# Mutating a minibinder against ribosomal protein uS15

The target's only phenylalanine sits in a helical binding site, among aliphatic side chains and many lysines and arginines. The target is small ribosomal subunit protein uS15 from an unclassified Elusimicrobiota bacterium, possibly just one domain of it, and the binder is a 94-residue helical minibinder. All structures and binding effects here come from computation, not measurement.

Target sequence: MAITKEAKKTIIDEYRANPKDSGSSAVQIAILTRQIENLANHFKAASKDYASRQGLLKMVSRRKQLLNYLKKSSPERYQQIIQKLDLRK

Starting binder: SDDDVDSLITLRDIEIMADVLIARLEKLGGKKSKKHIKRVEKYRRKLRKNKKGASKEKYEEFLRFLRRLYKVVGDPDVREKAELAIKVVEIYLS

Backbone model:
């Protein structure tokens, strides 16, 4: 299921914590994380979707690039975002 | 260290790909698929055991397993998902 406009807005509001630095980087990382999870759930059920496969790989690569940028430019913000994304269970 | 946090995101994506593989193997069914599922779960546990993140060597070990799985499985759908998992791991190892 695609990410809804309301869910996207909620993510933007939650992750916009450093408007001067690069709030868009943290927002993009959060949105990409949700999109990657949604697409992976699609692959659990779907047998073929070559176009979506390329989309997944692009999103993973893009998120890695944004994370690397944030890690270098604002290490404390990087740590905060990683924790907010609820990486453990 | 920052490496611990990077490893957690890497592990999250790899576990997601493992779940995709398991779901497709379960749909395919059969004794070979059940054996492959057990092996995927074994590697998942190895990677998760160290919450600081597994060493690069452990991710390379998982990559070697995924490549072997890709070569052995004849089903086109499982092969595609194995290849996708391979490429995700390669992104993080590059």
């Amino acid at each position: 299921m695609a990410i809804t406009k309301e869910a996207k807005k909620t993510i933007i509001d939650e992750y916009r914590a450093n408007p001067k630095d690069s709030g868009s980087s943290a927002v993009q990382i959060a949105i990409l994380t949700r999109q990657i999870e949604n697409l992976a759930n699609h692959f659990k059920a779907a047998s073929k979707d070559y176009a979506s496969r390329q989309g997944l790989l692009k999103m993973v690569s893009r998120r890695k690039q944004l994370l690397n940028y944030l890690k270098k430019s604002s290490p404390e913000r990087y740590q905060q975002i990683i924790q907010k994304l609820d990486l453990r269970k | 260290s920052d490496d611990d946090v990077d490893s957690l995101i890497t592990l999250r994506d790899i576990e997601i790909m493992a779940d995709v593989l398991i779901a497709r193997l379960e749909k395919l069914g059969g004794k070979k698929s059940k054996k492959h599922i057990k092996r995927v779960e074994k590697y998942r546990r190895k990677l998760r055991k160290n919450k600081k993140g597994a060493s690069k060597e452990k991710y390379e070990e998982f990559l070697r397993f995924l490549r072997r799985l890709y070569k052995v499985v004849g089903d086109p759908d499982v092969r595609e998902k194995a290849e996708l998992a391979i490429k995700v791991v390669e992104i993080y190892l590059s």

The binder meets the target through its N-terminal loop, helix 1 and helix 4. Each mutant is built on the incumbent, the best design so far, and compared with it. Target residues are labelled as such, and all others belong to the binder.

## 1. V88A and I91M

For this mutant, the interface is predicted to bind far worse. In the incumbent's helix 4, V88 grazes target L57 and I91 rests on target V60. The mutant finds no reliable binding arrangement, so its contacts cannot show which mutation is responsible.

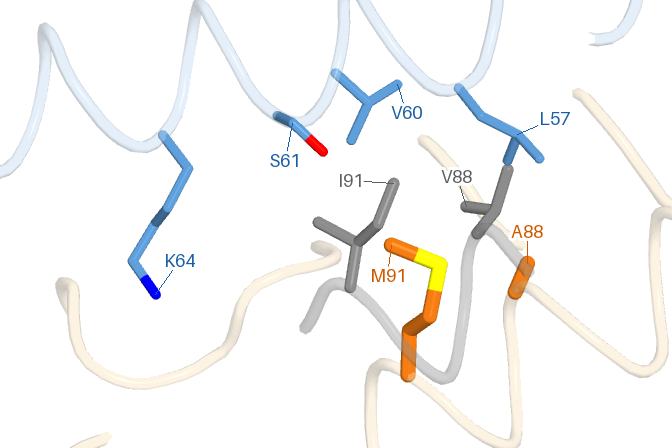
I91M and V88A near target L57, V60, S61 and K64, with old side chains gray, new ones orange and target residues blue. Each close-up shows one of several predicted models, with close polar atoms joined by dashes; only those that persist from model to model count as bonds in the text.

## 2. E80Q and I91L

Taken together, E80Q and I91L may well weaken predicted binding. Both lie in helix 4. Q80 settles against target Y50, which E80 only brushes, and L91 keeps the isoleucine's contacts with target V60 and K64. S94 loses its hydrogen bonds to target K64, but the contacts offer no firm explanation.

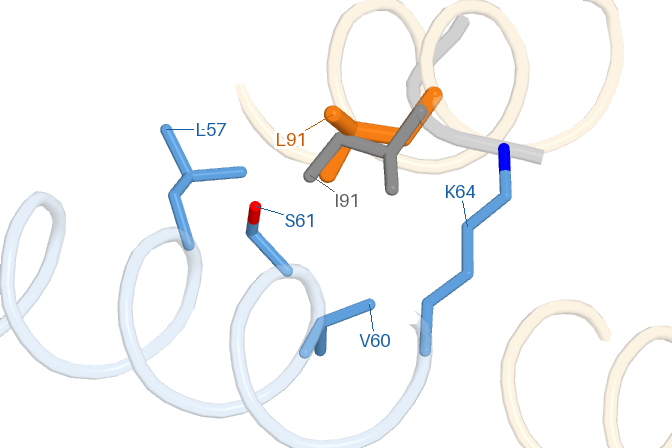
I91L beside target L57, V60, S61 and K64.

## 3. R12I, R24Q and V88T

Seemingly, this mutant's computed affinity is far below the incumbent's. In helix 1, I12 touches target K89 but cannot reproduce the arginine's salt bridge to target E37 or its hydrogen bond to the target L85 backbone. Q24 loses the hydrogen bonds to the backbone of target K44 and A45, while T88 stays marginal. Removing polar anchors from both ends of the helix is a plausible cause.

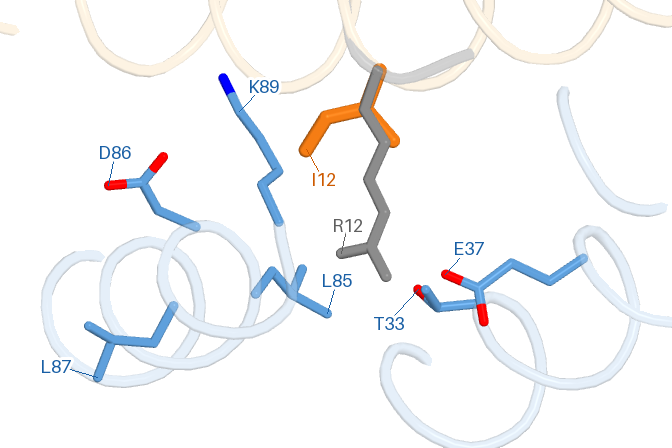
R12I with target E37, L85, L87 and K89.

## 4. I16L, K87A and I91M

With these mutations, the modelled interface binds about as well as before. L16 adds target E37 to its contact with target A40. A87 removes a positive charge near target R53, and M91 spreads across target L57, V60 and S61, while S94 loses its bonds to target K64. The incumbent stays. Methionine is tolerated here, which casts suspicion on V88A in the first mutant.

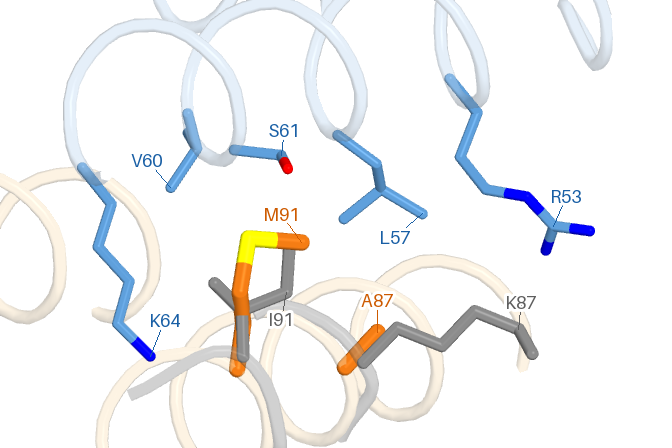
I91M and K87A against target R53, L57, V60, S61 and K64.

## 5. D3E, V5L and K87R

This mutant is expected to bind about as tightly as the incumbent, which stays. Position 3 makes no lasting contact with either side chain. L5 keeps the valine's contact with target I82 but leaves target Y78. R87, like lysine, lies on target L57 with its charge near target R53, so the chemistry changes little.

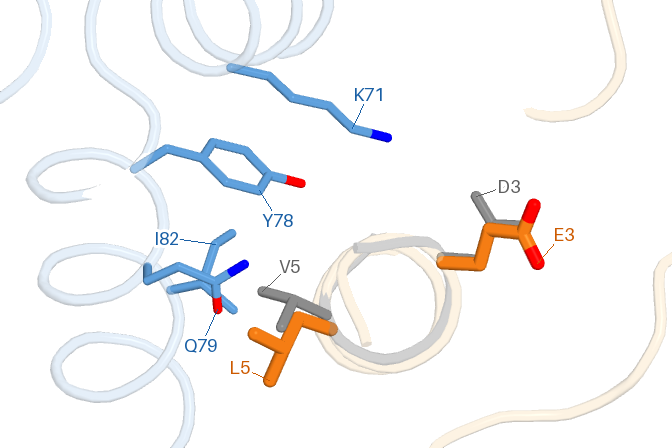
V5L and D3E near target K71, Y78, Q79 and I82.

## 6. D13N and E83Q

The predicted affinity of this pair is far lower. Each turns a carboxylate into a neutral amide. In helix 1, the D13 salt bridge to target R63 becomes a hydrogen bond. In helix 4, the E83 salt bridge to target R53 fades to a glancing touch. Shapes hardly change, suggesting that this basic surface needs at least one of the negative charges.

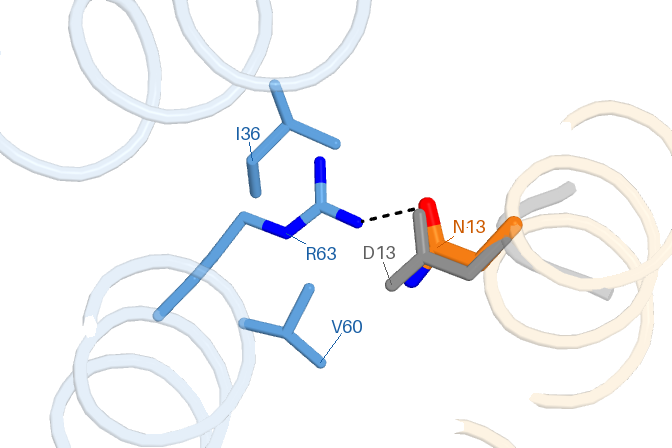
D13N beside target I36, V60 and R63.

## 7. D6R and S94D

For this mutant, computed binding is essentially unchanged, and the incumbent stays. R6 gives up the aspartate's salt bridge to target K71 and hydrogen bond to target Y78. D94 only skims target K64, to which the serine is hydrogen-bonded. These polar contacts in the terminal loops appear dispensable, perhaps because they are mobile and exposed to water.

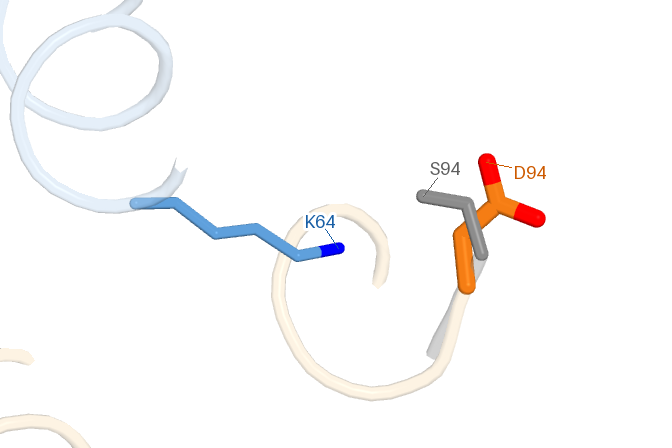
S94D next to target K64.

## 8. R12Y, V20F and E83R

Together, these mutations may well bind far less tightly, and the model yields no dependable complex. Y12 cannot form a salt bridge with target E37, F20 adds bulk where valine meets target A40 and F43, and R83 replaces the partner of target R53 with a like charge. Any of these could be responsible.

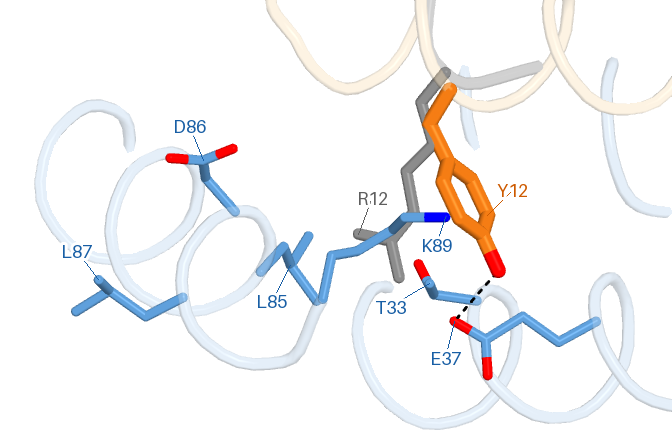
R12Y with target E37, L85, L87 and K89.

## 9. K81R and K87P

This mutant's modelled affinity appears far lower. K81 lies against target F43 and bonds to the target S47 backbone, whereas R81 bonds to the target F43 backbone instead. P87 still touches target L57, but proline lacks a backbone NH and probably distorts helix 4. R24 also loses hold of target K44.

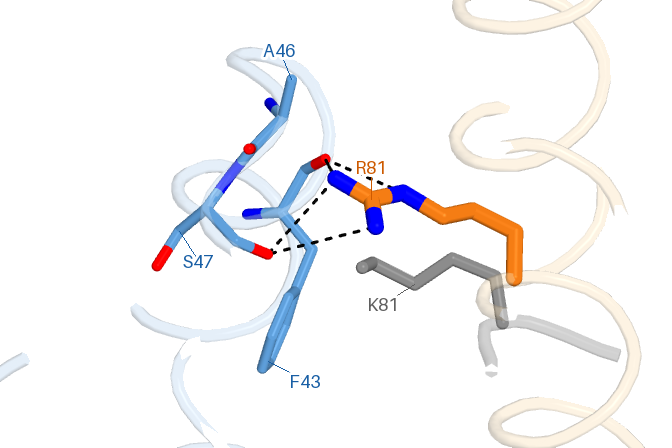
K81R near target F43, A46 and S47.

## 10. I16L, K38R and Y92H

Here the interface is predicted to bind better, and all three mutations enter the incumbent. L16 again reaches target E37 as well as A40, and M17 gains contact with target L56. H92 stays on target V60 but drops the tyrosine's hydrogen bond to target R63. R38, in helix 2, has no stable target contact. The added nonpolar packing may help, although it also appears in mutant 4 without a net gain.

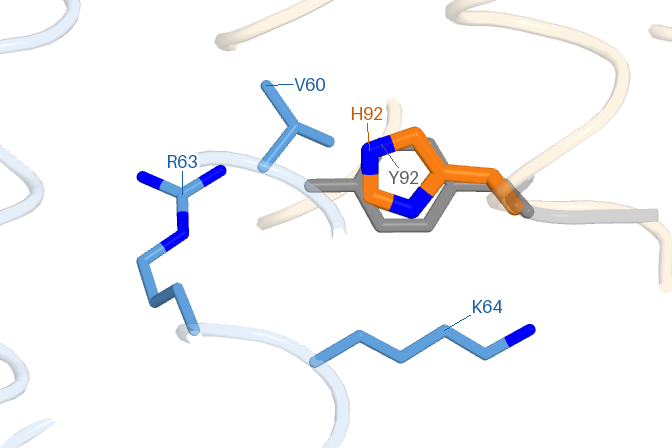
Y92H beside target V60, R63 and K64.

## 11. S7P and R12K

This pair may well tighten predicted binding, and both mutations are carried forward. K12 preserves the salt bridge to target E37 and the hydrogen bond to the target L85 backbone. Position 7 stays off the target, but its loop rearranges: L8 now nestles against target L67, N68 and Y78, while D6 leaves target K71 and Y78. Proline may stiffen the loop in this shape, though neither mutation is tested alone.

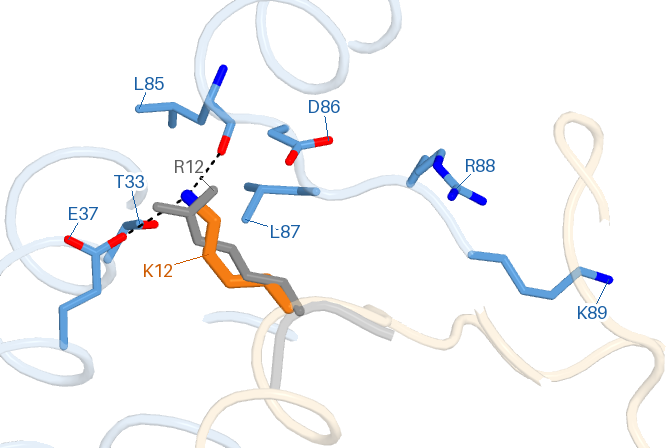
R12K with target E37, L85, D86 and L87.

## 12. L16I, Y59M and K87Q

Computed affinity seems lower than the incumbent's. I16 merely brushes target E37 and A40, and M59, in helix 3, loses a faint contact with target K89. Q87 replaces like-charge proximity with a hydrogen bond to target R53. That apparent gain may be outweighed by looser packing at 16 and by L8 leaving target L67, N68 and Y78.

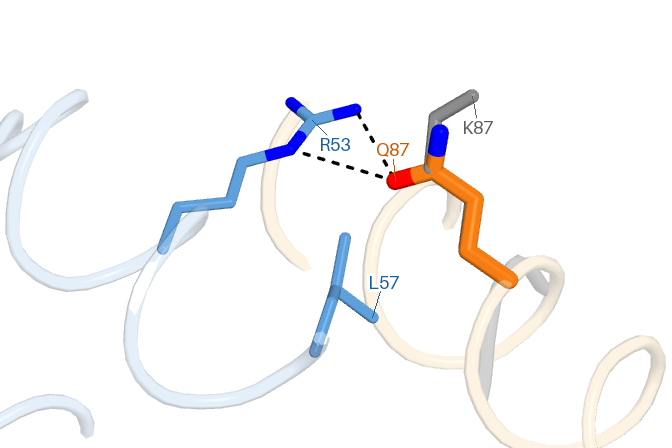
K87Q beside target R53 and L57.

## 13. K49R and A54E

For this mutant, the modelled interface binds worse. Position 49, in helix 2, stays clear of the target, and the loop residue E54 loses the alanine's slight touch on target K89. L8 again leaves its patch, and I9 takes over target L67. The local contacts do not explain that rearrangement.

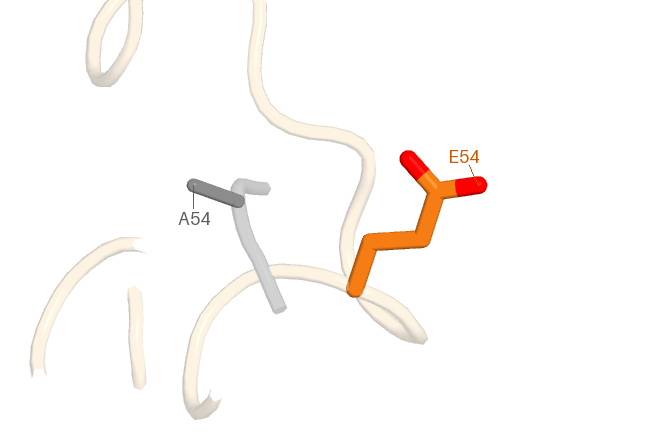
A54E, with the old binder laid onto the new pose and no target residue close enough to draw.

## 14. L8R, D77G and L84I

This mutant is expected to bind less tightly, and its pose shifts. R8 abandons the leucine's largely nonpolar patch for target D86. G77 loses light contacts with target A46 and S47 and may loosen helix 4. I84 keeps target F43 and R53 but misses target L56 and L57, suggesting that leucine's shape fits better.

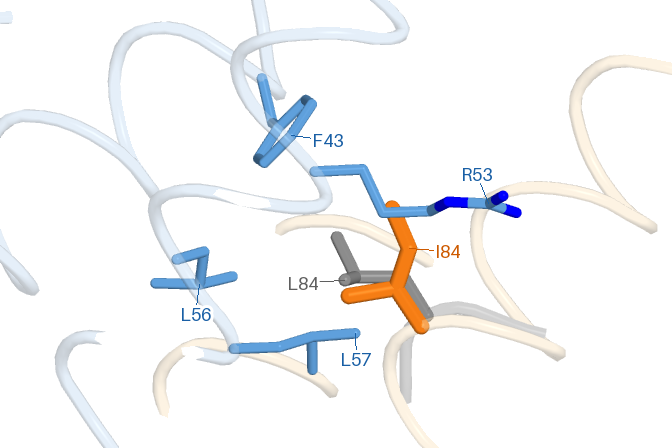
L84I among target F43, R53, L56 and L57.

## 15. K49R and S55M

Predicted affinity is lower for this pair. Neither position, in helix 2 or the following loop, holds a target contact before or after. L8 nonetheless lets go of target L67, N68 and Y78. Any effect is presumably indirect, and the loop's placement looks fragile.

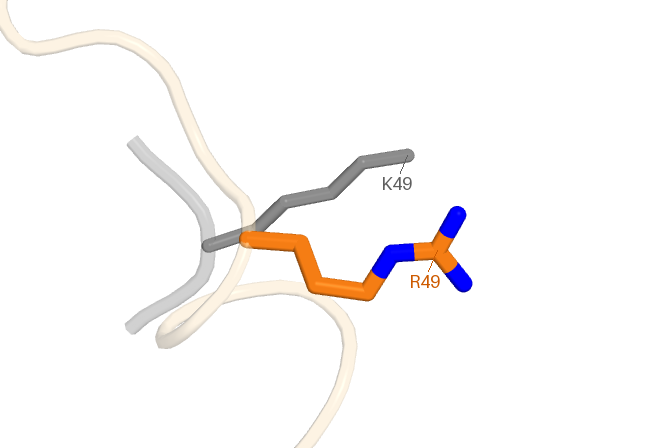
K49R, with no target residue close enough to draw.

## 16. R24F and K51W

With these mutations, the interface is computed to bind far worse, and the pose shifts. F24 cannot donate the arginine's hydrogen bonds to the backbone of target K44 and A45, and only grazes target R53. W51, like the loop lysine it replaces, skims target R88. As in mutant 3, losing R24 is a likely contributor.

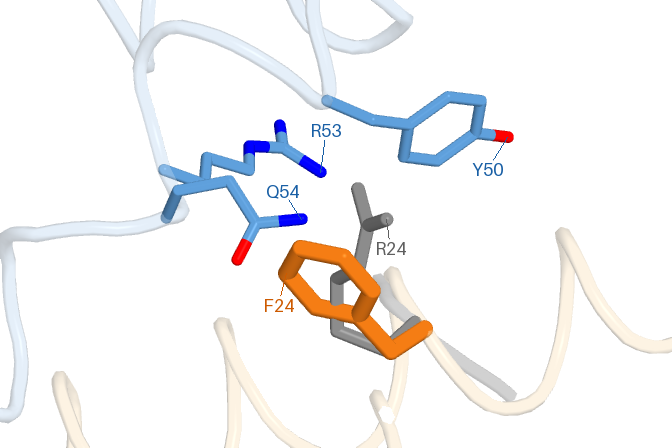
R24F near target Y50, R53 and Q54, with the old binder laid onto the new pose.

## 17. T10W, L84M and I91Y

This mutant may well bind far less tightly in the model. W10 loses the threonine's contact with target L87, and M84 misses target L56 and L57. Y91 keeps its backbone hydrogen bond to target K64 but loses packing against target L57, V60 and S61. L8 also disengages. These longer or bulkier side chains seem to fit the surface poorly.

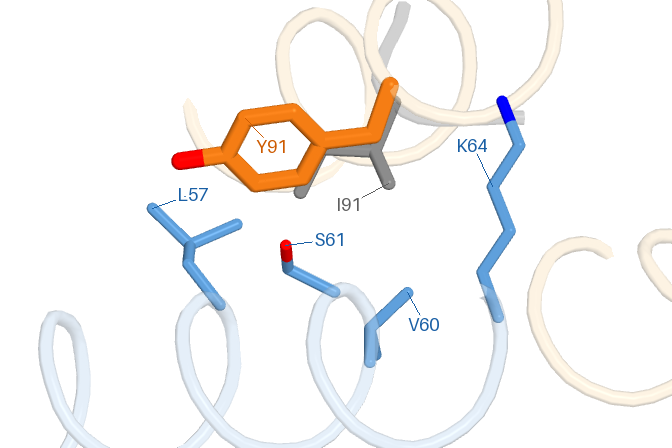
I91Y near target L57, V60, S61 and K64.

## 18. D6E, Y59E and D77M

Seemingly, this mutant's predicted affinity is lower. E6 loses the salt bridge that D6 now makes with target K89, and E59 loses a faint touch on the same lysine. M77 gains packing against target A46, S47 and K48, but L8 leaves its patch, which may cost more.

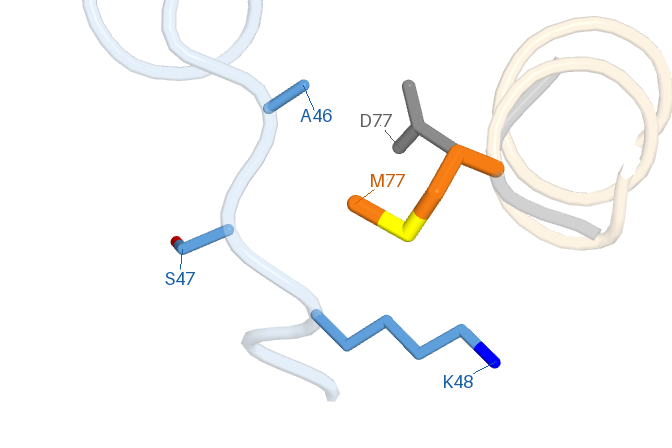
D77M against target A46, S47 and K48.

## What the predictions favor

The best design is mutant 11, which carries S7P, R12K, I16L, K38R and Y92H. It is predicted to bind far better than the start, with a confidently modelled interface.

Final binder: SDDDVDPLITLKDIELMADVLIARLEKLGGKKSKKHIRRVEKYRRKLRKNKKGASKEKYEEFLRFLRRLYKVVGDPDVREKAELAIKVVEIHLS

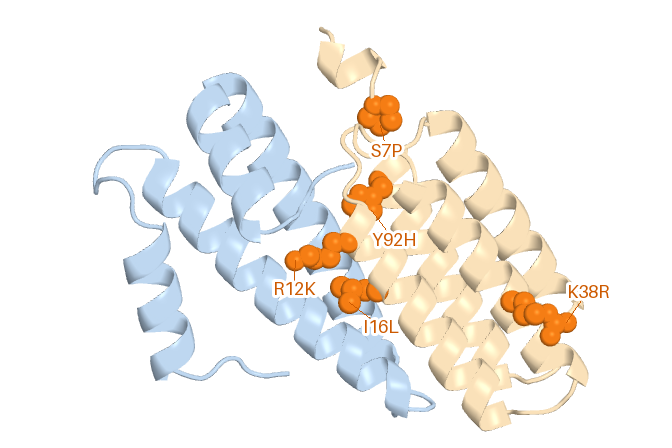
The final complex, with the target pale blue, the binder pale orange and side chains that differ from the start as orange spheres.

The predictions favor an aliphatic core: L16 and V20 around target A40, L84 across target F43, L56 and L57, and I91 on target V60, where methionine also seems acceptable. L8 is best placed against target L67, N68 and Y78, a contact weakened or lost in every mutant after the eleventh.

Around that core, they favor matched polar partners: lysine or arginine at 12 for target E37, acids at 13 and 83 for target R63 and R53, and R24 for the backbone of target K44 and A45. K81 and V88 are safest retained, whereas positions 3, 5, 6 and 94 look more forgiving, as does 87 apart from proline.

Because every mutation comes with others, individual assignments remain inferences. The patterns to avoid are neutralizing the paired charges, placing aromatics at 12, 20, 24 or 91, replacing L84, putting proline inside helix 4, and displacing L8.